Biochemist: The target is an ArnR1-like winged helix-turn-helix domain-containing protein from a marine sediment metagenome: MAITDFIREAPPISVDAEDAFVDIFRNKQSITKTDLTRAFIDSTGGGAPIRELDEVVHELIEAGLLRSRSAGSETLYTLTPQGVKLHSLLDS

The starting design is an 81-residue minibinder: MSEEERRAREDIREFYRELRGLLREAERSKDIDRIIQRVRDLFELFMASASNPRKASVYTRKFDRFENRLRRLKEARERAA

Predicted complex (target, then binder):
């Protein structure tokens, strides 16, 4: 499948969400909320407020790229199969 | 956090904010090629003062990603025209 075919429809997420998505999940498919927050700060140099992280996560979940679940007192975020595929195509 | 780390974080923040500004401008612009050139100019400006290899790596990755997104935007508009 050509990358242009996969992204032919307008992406369902903002540029900010796409950028964070690629950076945060570069070496992992699951991440705790604590580590997600650190990765987001590292990716933006602290140039985006934490409330934007909530918006990014919301966009990724609504786009079907990310799924959340509770793991005790922590939230765990995991890439969906579509998320894994898109990430592979974007981080080529 | 060391002073070097603080300066690097601040420089990455500035670069990221400038990139975001250019992408928002692209949403309102008919001339995506001009915006792509400005993104490249910004990248070259920041790279000229980036003696730190880690900082240079971050600039390069973000430049590649943002330029690629702009090219996809340009292609989408050409198909719609």
């Amino acid at each position: 499948m050509a990358i242009t075919d996969f992204i032919r429809e307008a992406p369902p997420i903002s540029v900010d969400a796409e950028d964070a998505f690629v950076d945060i999940f570069r070496n992992k498919q699951s991440i705790t909320k604590t580590d997600l927050t650190r990765a987001f700060i590292d990716s933006t140099g602290g140039g985006a407020p934490i409330r934007e992280l909530d918006e990014v996560v919301h966009e990724l979940i609504e786009a079907g790229l990310l799924r959340s679940r509770s793991a005790g007192s922590e939230t765990l975020y995991t890439l969906t199969p579509q998320g894994v595929k898109l990430h592979s195509l974007l981080d080529s | 956090m060391s002073e070097e780390e603080r300066r690097a974080r601040e420089d990455i923040r500035e670069f990221y904010r400038e990139l975001r500004g250019l992408l928002r401008e692209a949403e309102r612009s008919k001339d995506i090629d001009r915006i792509i050139q400005r993104v490249r100019d910004l990248f070259e400006l920041f790279m000229a003062s980036a003696s730190n290899p880690r900082k240079a790596s971050v600039y390069t990755r973000k430049f590649d990603r943002f330029e690629n997104r702009l090219r996809r935007l340009k292609e989408a508009r050409e198909r719609a025209a």

How does it sit?

Structural biologist: Its first and third helices face an acidic surface, sending arginines and a lysine toward the target's Asp16, Glu18, Asp19, Asp23 and Glu52. The first helix also lies against the target's Gly45–Gly47 loop. All structures and binding changes here are computed, not measured. Each variant is compared with the template, the best design so far.

Biochemist: Binder Arg61 sits near the target's like-charged Arg26. Would mutating arginine 61 to glycine make binding worse or better?

Structural biologist: Worse, by prediction, with no reliable placement. Glycine may weaken the helix, outweighing any relief from repulsion.

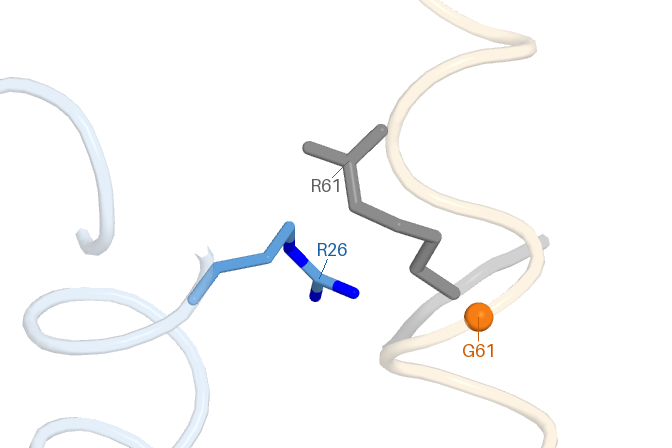
Arginine 61 to glycine near Arg26, with the old side chain gray, the new orange and target residues blue. These views use one predicted model apiece and draw its polar contacts as dashes; the discussion ignores those that don't recur across predictions.

Biochemist: Binder Arg69 pairs with the target's Glu18, hydrogen-bonds to Ile13's backbone and touches Val15. Does arginine 69 to isoleucine disrupt association?

Structural biologist: Yes, in the model, and the pose becomes uncertain. Isoleucine can make neither polar bond, which probably matters.

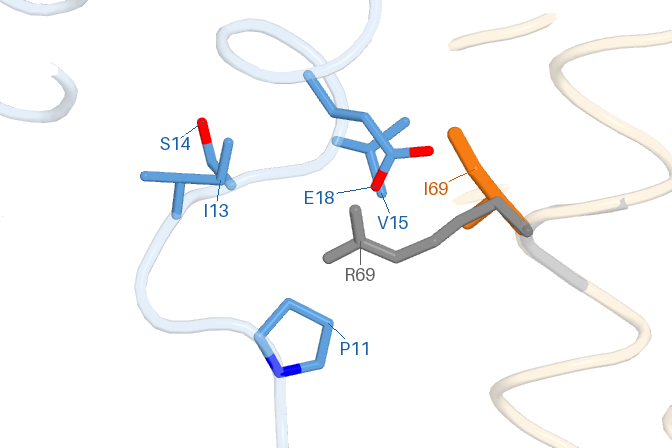
Arginine 69 to isoleucine, with target Ile13, Val15 and Glu18.

Biochemist: Binder Phe66 rests on the target's Val15 and Asp19. Is the phenylalanine 66 to lysine variant stronger or weaker?

Structural biologist: Much weaker, as predicted, with no settled pose. Despite the nearby acid, burying a charge beside Val15 may be costly.

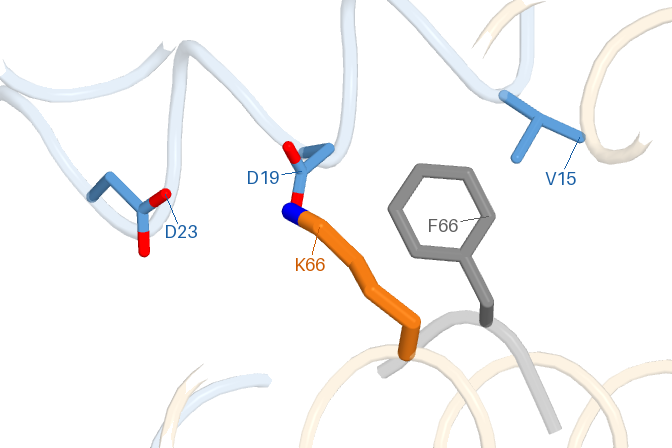
Phenylalanine 66 to lysine, with target Val15, Asp19 and Asp23.

Biochemist: Binder Ile12 and Arg13 touch the glycine loop, while Arg65 pairs with the target's Asp19 and Asp23. What would you expect from isoleucine 12 to arginine, arginine 13 to lysine, arginine 65 to isoleucine and phenylalanine 66 to alanine together?

Structural biologist: Expect far weaker binding. No dependable complex emerges, and with both helices altered, no single mutation can be blamed.

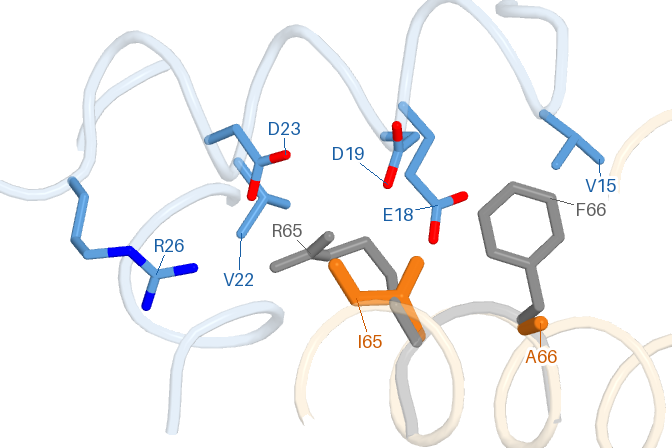
Arginine 65 to isoleucine and phenylalanine 66 to alanine, with target Val15, Asp19, Val22 and Asp23.

Biochemist: Next come tyrosine 16 to arginine, valine 58 to phenylalanine, glutamate 75 to alanine and arginine 79 to tyrosine. Tyr16 touches the target's Thr44, Val58 has no steady partner, Glu75 grazes Thr4, and Arg79 sits near Arg8. Might this variant bind more poorly?

Structural biologist: No, it is predicted to bind better and becomes the template. Arg16 keeps Thr44 and adds salt bridges to the target's Asp16 and Glu52. Phe58 covers Thr44 and Gly45, Ala75 makes no lasting contact, and Tyr79 lies against Arg8. Better charge matching and packing could both contribute.

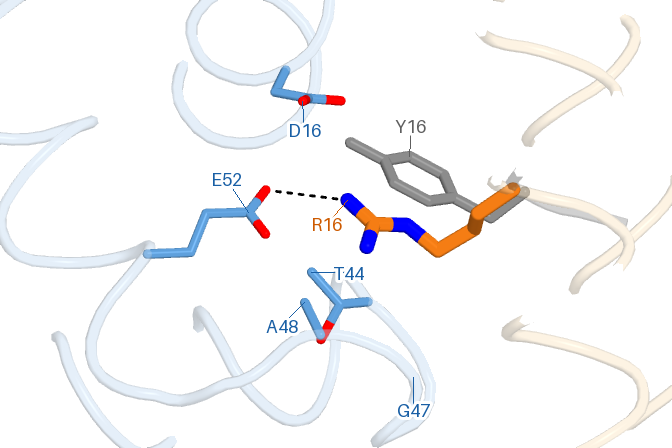
Tyrosine 16 to arginine, with target Asp16, Thr44 and Glu52.

Biochemist: With that ring on the target's Thr44 and Gly45, would phenylalanine 58 to glutamate hurt or help?

Structural biologist: It hurts predicted binding badly, leaving no credible pose. It probably sacrifices packing and brings negative charge toward the target's Asp42.

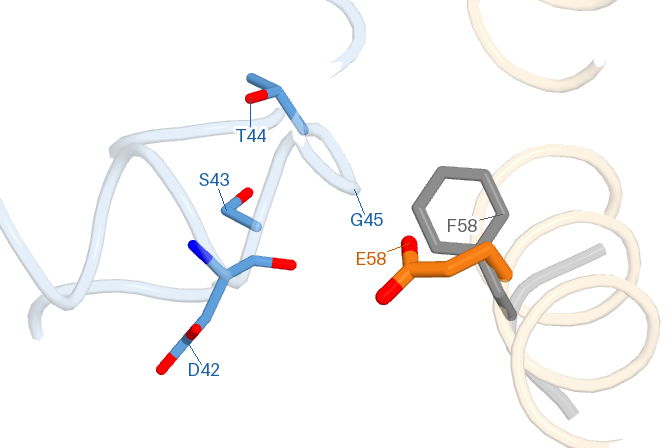
Phenylalanine 58 to glutamate, with target Asp42, Thr44 and Gly45.

Biochemist: Binder Ile12 touches the target's Gly45, and Tyr79 its Arg8. Do isoleucine 12 to aspartate and tyrosine 79 to tryptophan disrupt association?

Structural biologist: Yes, severely, in the prediction, and placement is unresolved. Aspartate may suit the glycine loop poorly, though tryptophan could share the blame.

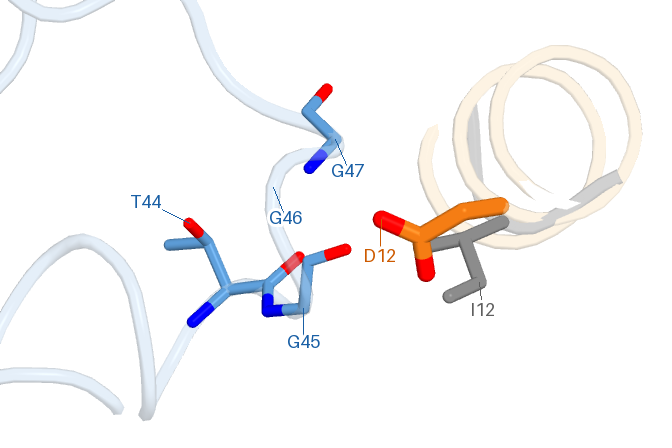
Isoleucine 12 to aspartate, with target Thr44 through Gly47.

Biochemist: Binder Arg20 bridges the target's Asp16 and Glu52. Is arginine 20 to glutamate stronger or weaker than the template?

Structural biologist: Far weaker, computationally, without a trustworthy pose. Charge reversal presumably turns attraction into repulsion.

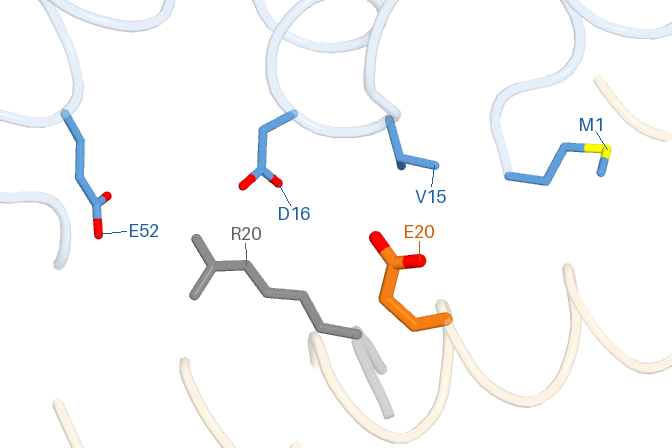
Arginine 20 to glutamate, with target Asp16 and Glu52.

Biochemist: What would you expect from arginine 65 to tyrosine with tyrosine 79 to glutamine? The arginine contacts the target's Asp19, Val22 and Asp23, and the tyrosine its Arg8.

Structural biologist: Expect much weaker binding, with no clear docking. Losing Arg65's salt bridges may matter in this template, but the mutations aren't separated.

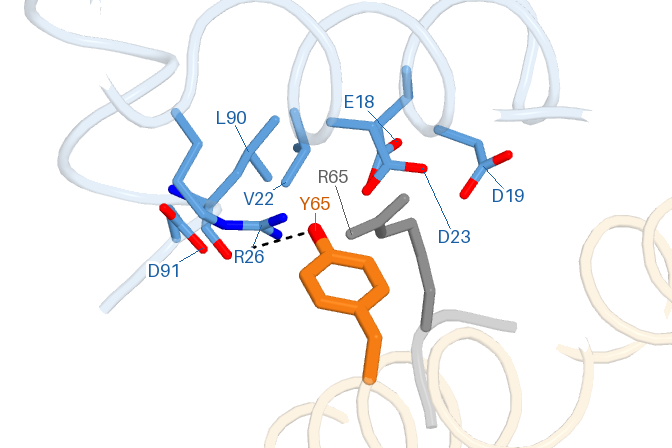
Arginine 65 to tyrosine, with target Asp19, Val22 and Asp23.

Biochemist: Binder Lys62 pairs with the target's Asp19 and Asp23 and hydrogen-bonds to Ser43. Might lysine 62 to glutamate bind more poorly?

Structural biologist: Yes, far poorer binding is expected, and the pose is indeterminate. A carboxylate facing both aspartates would likely be repelled.

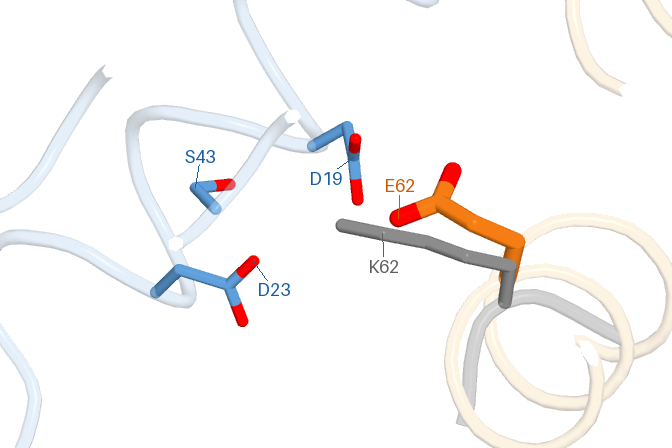
Lysine 62 to glutamate, with target Asp19, Asp23 and Ser43.

Biochemist: Binder Asn68 has no regular target contact. Would asparagine 68 to lysine be worse or better?

Structural biologist: Better, in the model, so it is carried forward. Lysine only brushes the target's Ser92, while binder residues 20, 69 and 79 lose contacts. That doesn't explain the gain, though extra positive charge may help.

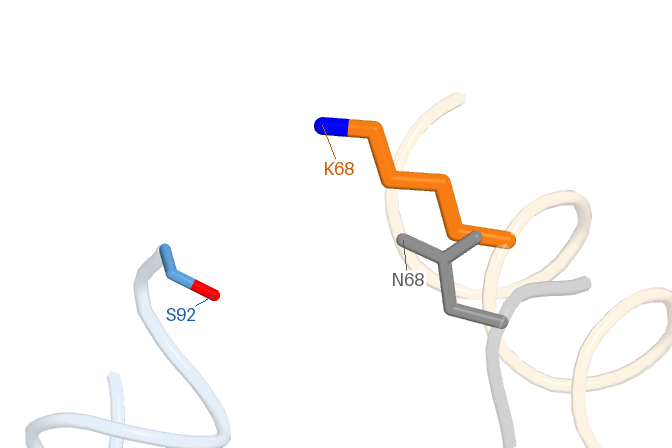
Asparagine 68 to lysine, with target Ser92.

Biochemist: Binder Arg20 now pairs with the target's Asp16, and Arg61 skims Asp42 and Ser43. Do arginine 20 to tyrosine and arginine 61 to asparagine disrupt association?

Structural biologist: Yes, predicted binding falls sharply. Tyr20 touches Val15 and Asp16 and hydrogen-bonds to Asp19, Asn61 has no steady partner, and binder Arg24 picks up Asp16. Apparently this cannot make up for the lost positive charges.

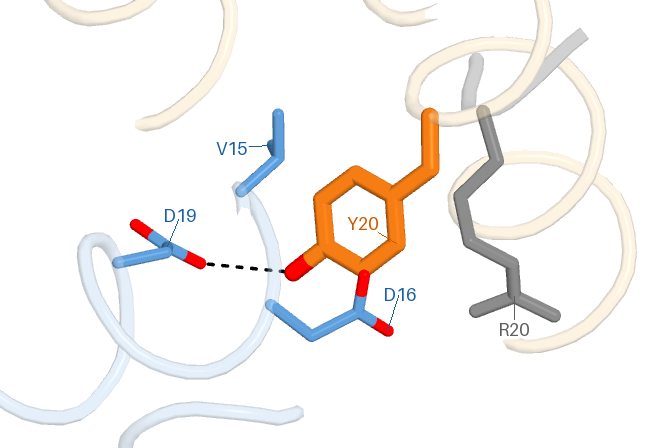
Arginine 20 to tyrosine, with target Val15, Asp16 and Asp19.

Biochemist: Binder Arg69 holds the target's Glu18, while Arg72 grazes Leu89 and Leu90. Are arginine 69 to phenylalanine and arginine 72 to glycine together stronger or weaker?

Structural biologist: Much weaker, the model says, and it cannot place the binder reliably. Losing the Glu18 pairing again is a plausible cause, as is glycine in the helix.

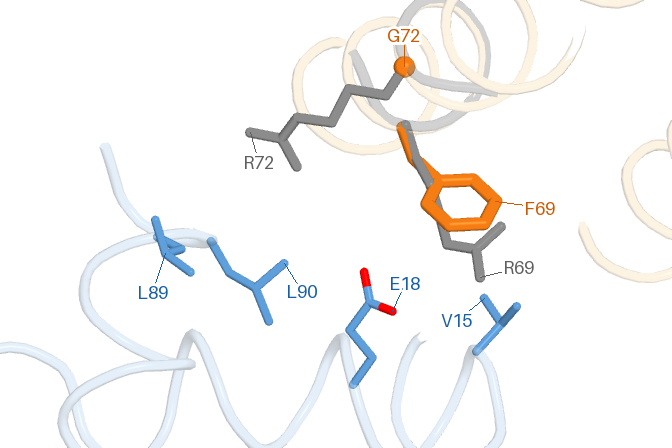
Arginine 69 to phenylalanine and arginine 72 to glycine, with target Glu18, Leu89 and Leu90.

Biochemist: What would you expect from arginine 65 to isoleucine alone? The arginine still binds the target's Asp19 and Asp23 and touches Val22, near Arg26.

Structural biologist: Expect far weaker binding, without a convincing pose. In this template, isoleucine seemingly cannot compensate for the salt bridges.

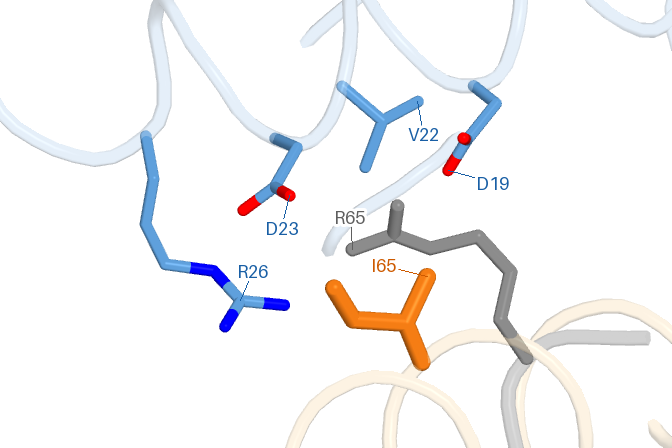
Arginine 65 to isoleucine, with target Asp19, Val22, Asp23 and Arg26.

Biochemist: Binder Ile12 meets the target's Gly45, and Phe66 its Val15 and Asp19. Might isoleucine 12 to methionine with phenylalanine 66 to alanine bind more poorly?

Structural biologist: No, predicted binding improves, and both mutations join the template. Met12 just reaches Gly45, and Ala66 has no steady contact. The pose shifts, binder Arg24 pairs with Asp16, and Arg69 regains Ile13's backbone. Removing the ring may let the helices reseat, though neither mutation is isolated.

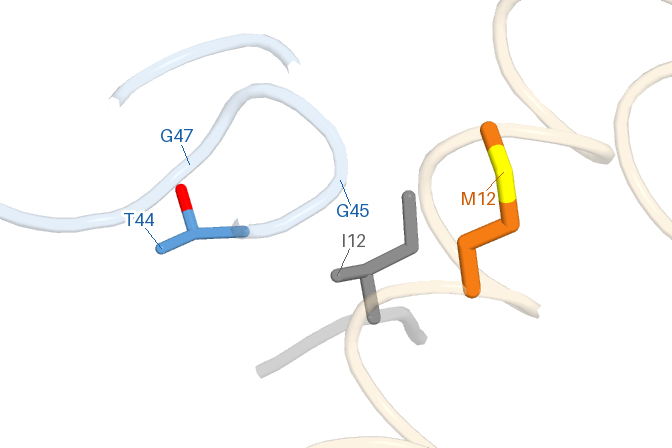
Isoleucine 12 to methionine, with target Thr44, Gly45 and Gly47.

Biochemist: Here Arg65 still pairs with the target's Asp19 and Asp23, beside Val22 and Arg26. Would arginine 65 to isoleucine now be worse or better?

Structural biologist: Better, by prediction, so it is kept. Ile65 nestles against Asp19, Val22 and Asp23, while binder Lys62 gains packing with Ser43, and Arg72 with Leu90. The shifted pose may let compact packing and relief from Arg26 outweigh the lost salt bridges. The same mutation can have opposite effects in different templates.

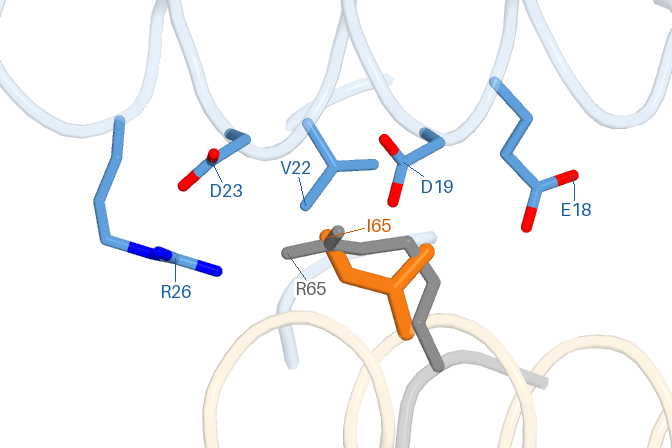
Arginine 65 to isoleucine, with target Asp19, Val22, Asp23 and Arg26.

Biochemist: Binder Arg13 rests on the target's Gly47. Does arginine 13 to lysine disrupt association?

Structural biologist: No, predicted association is about unchanged, and the template stays. Lysine makes the same contact, so either long, basic side chain seems adequate.

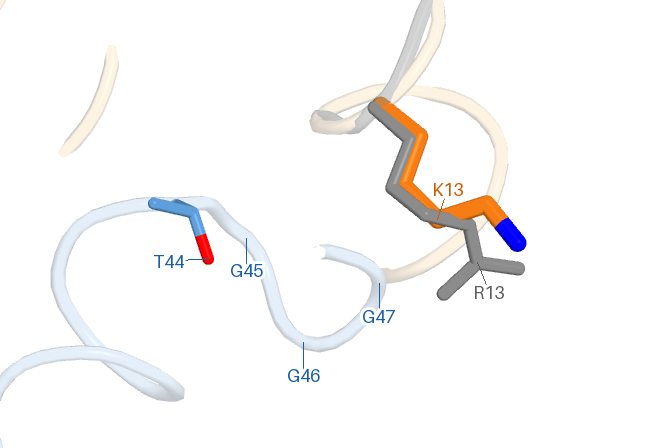
Arginine 13 to lysine, with target Thr44 through Gly47.

Biochemist: Which design is best overall?

Structural biologist: The template carrying Met12, Arg16, Phe58, Ile65, Ala66, Lys68, Ala75 and Tyr79. It has a confidently modelled interface and is predicted to bind far better than the start: MSEEERRAREDMREFRRELRGLLREAERSKDIDRIIQRVRDLFELFMASASNPRKASFYTRKFDIAEKRLRRLKAAREYAA

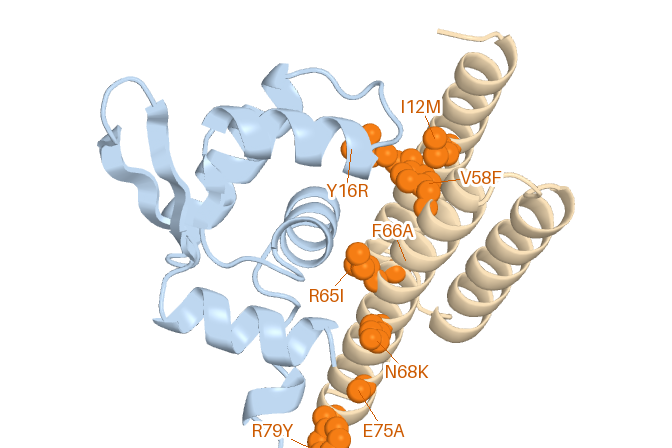
The final complex, with the target pale blue, the binder pale orange and side chains differing from the start as orange spheres.

Biochemist: So what does this target want from a binder?

Structural biologist: The predictions favor positive side chains facing its acids: binder Arg16, Arg20 and Arg24 at the target's Asp16 and Glu52, Lys62 at Asp19 and Asp23, and Arg69 and Arg72 at Glu18. They also favor nonpolar packing, with Phe58 on Thr44 and Gly45, and Ile65 on Val22, the latter only once Met12 and Ala66 are present. They disfavor glutamate at binder positions 20, 58 and 62, lysine at 66, glycine at 61, hydrophobic replacements for Arg69 and, less certainly, charge at 12.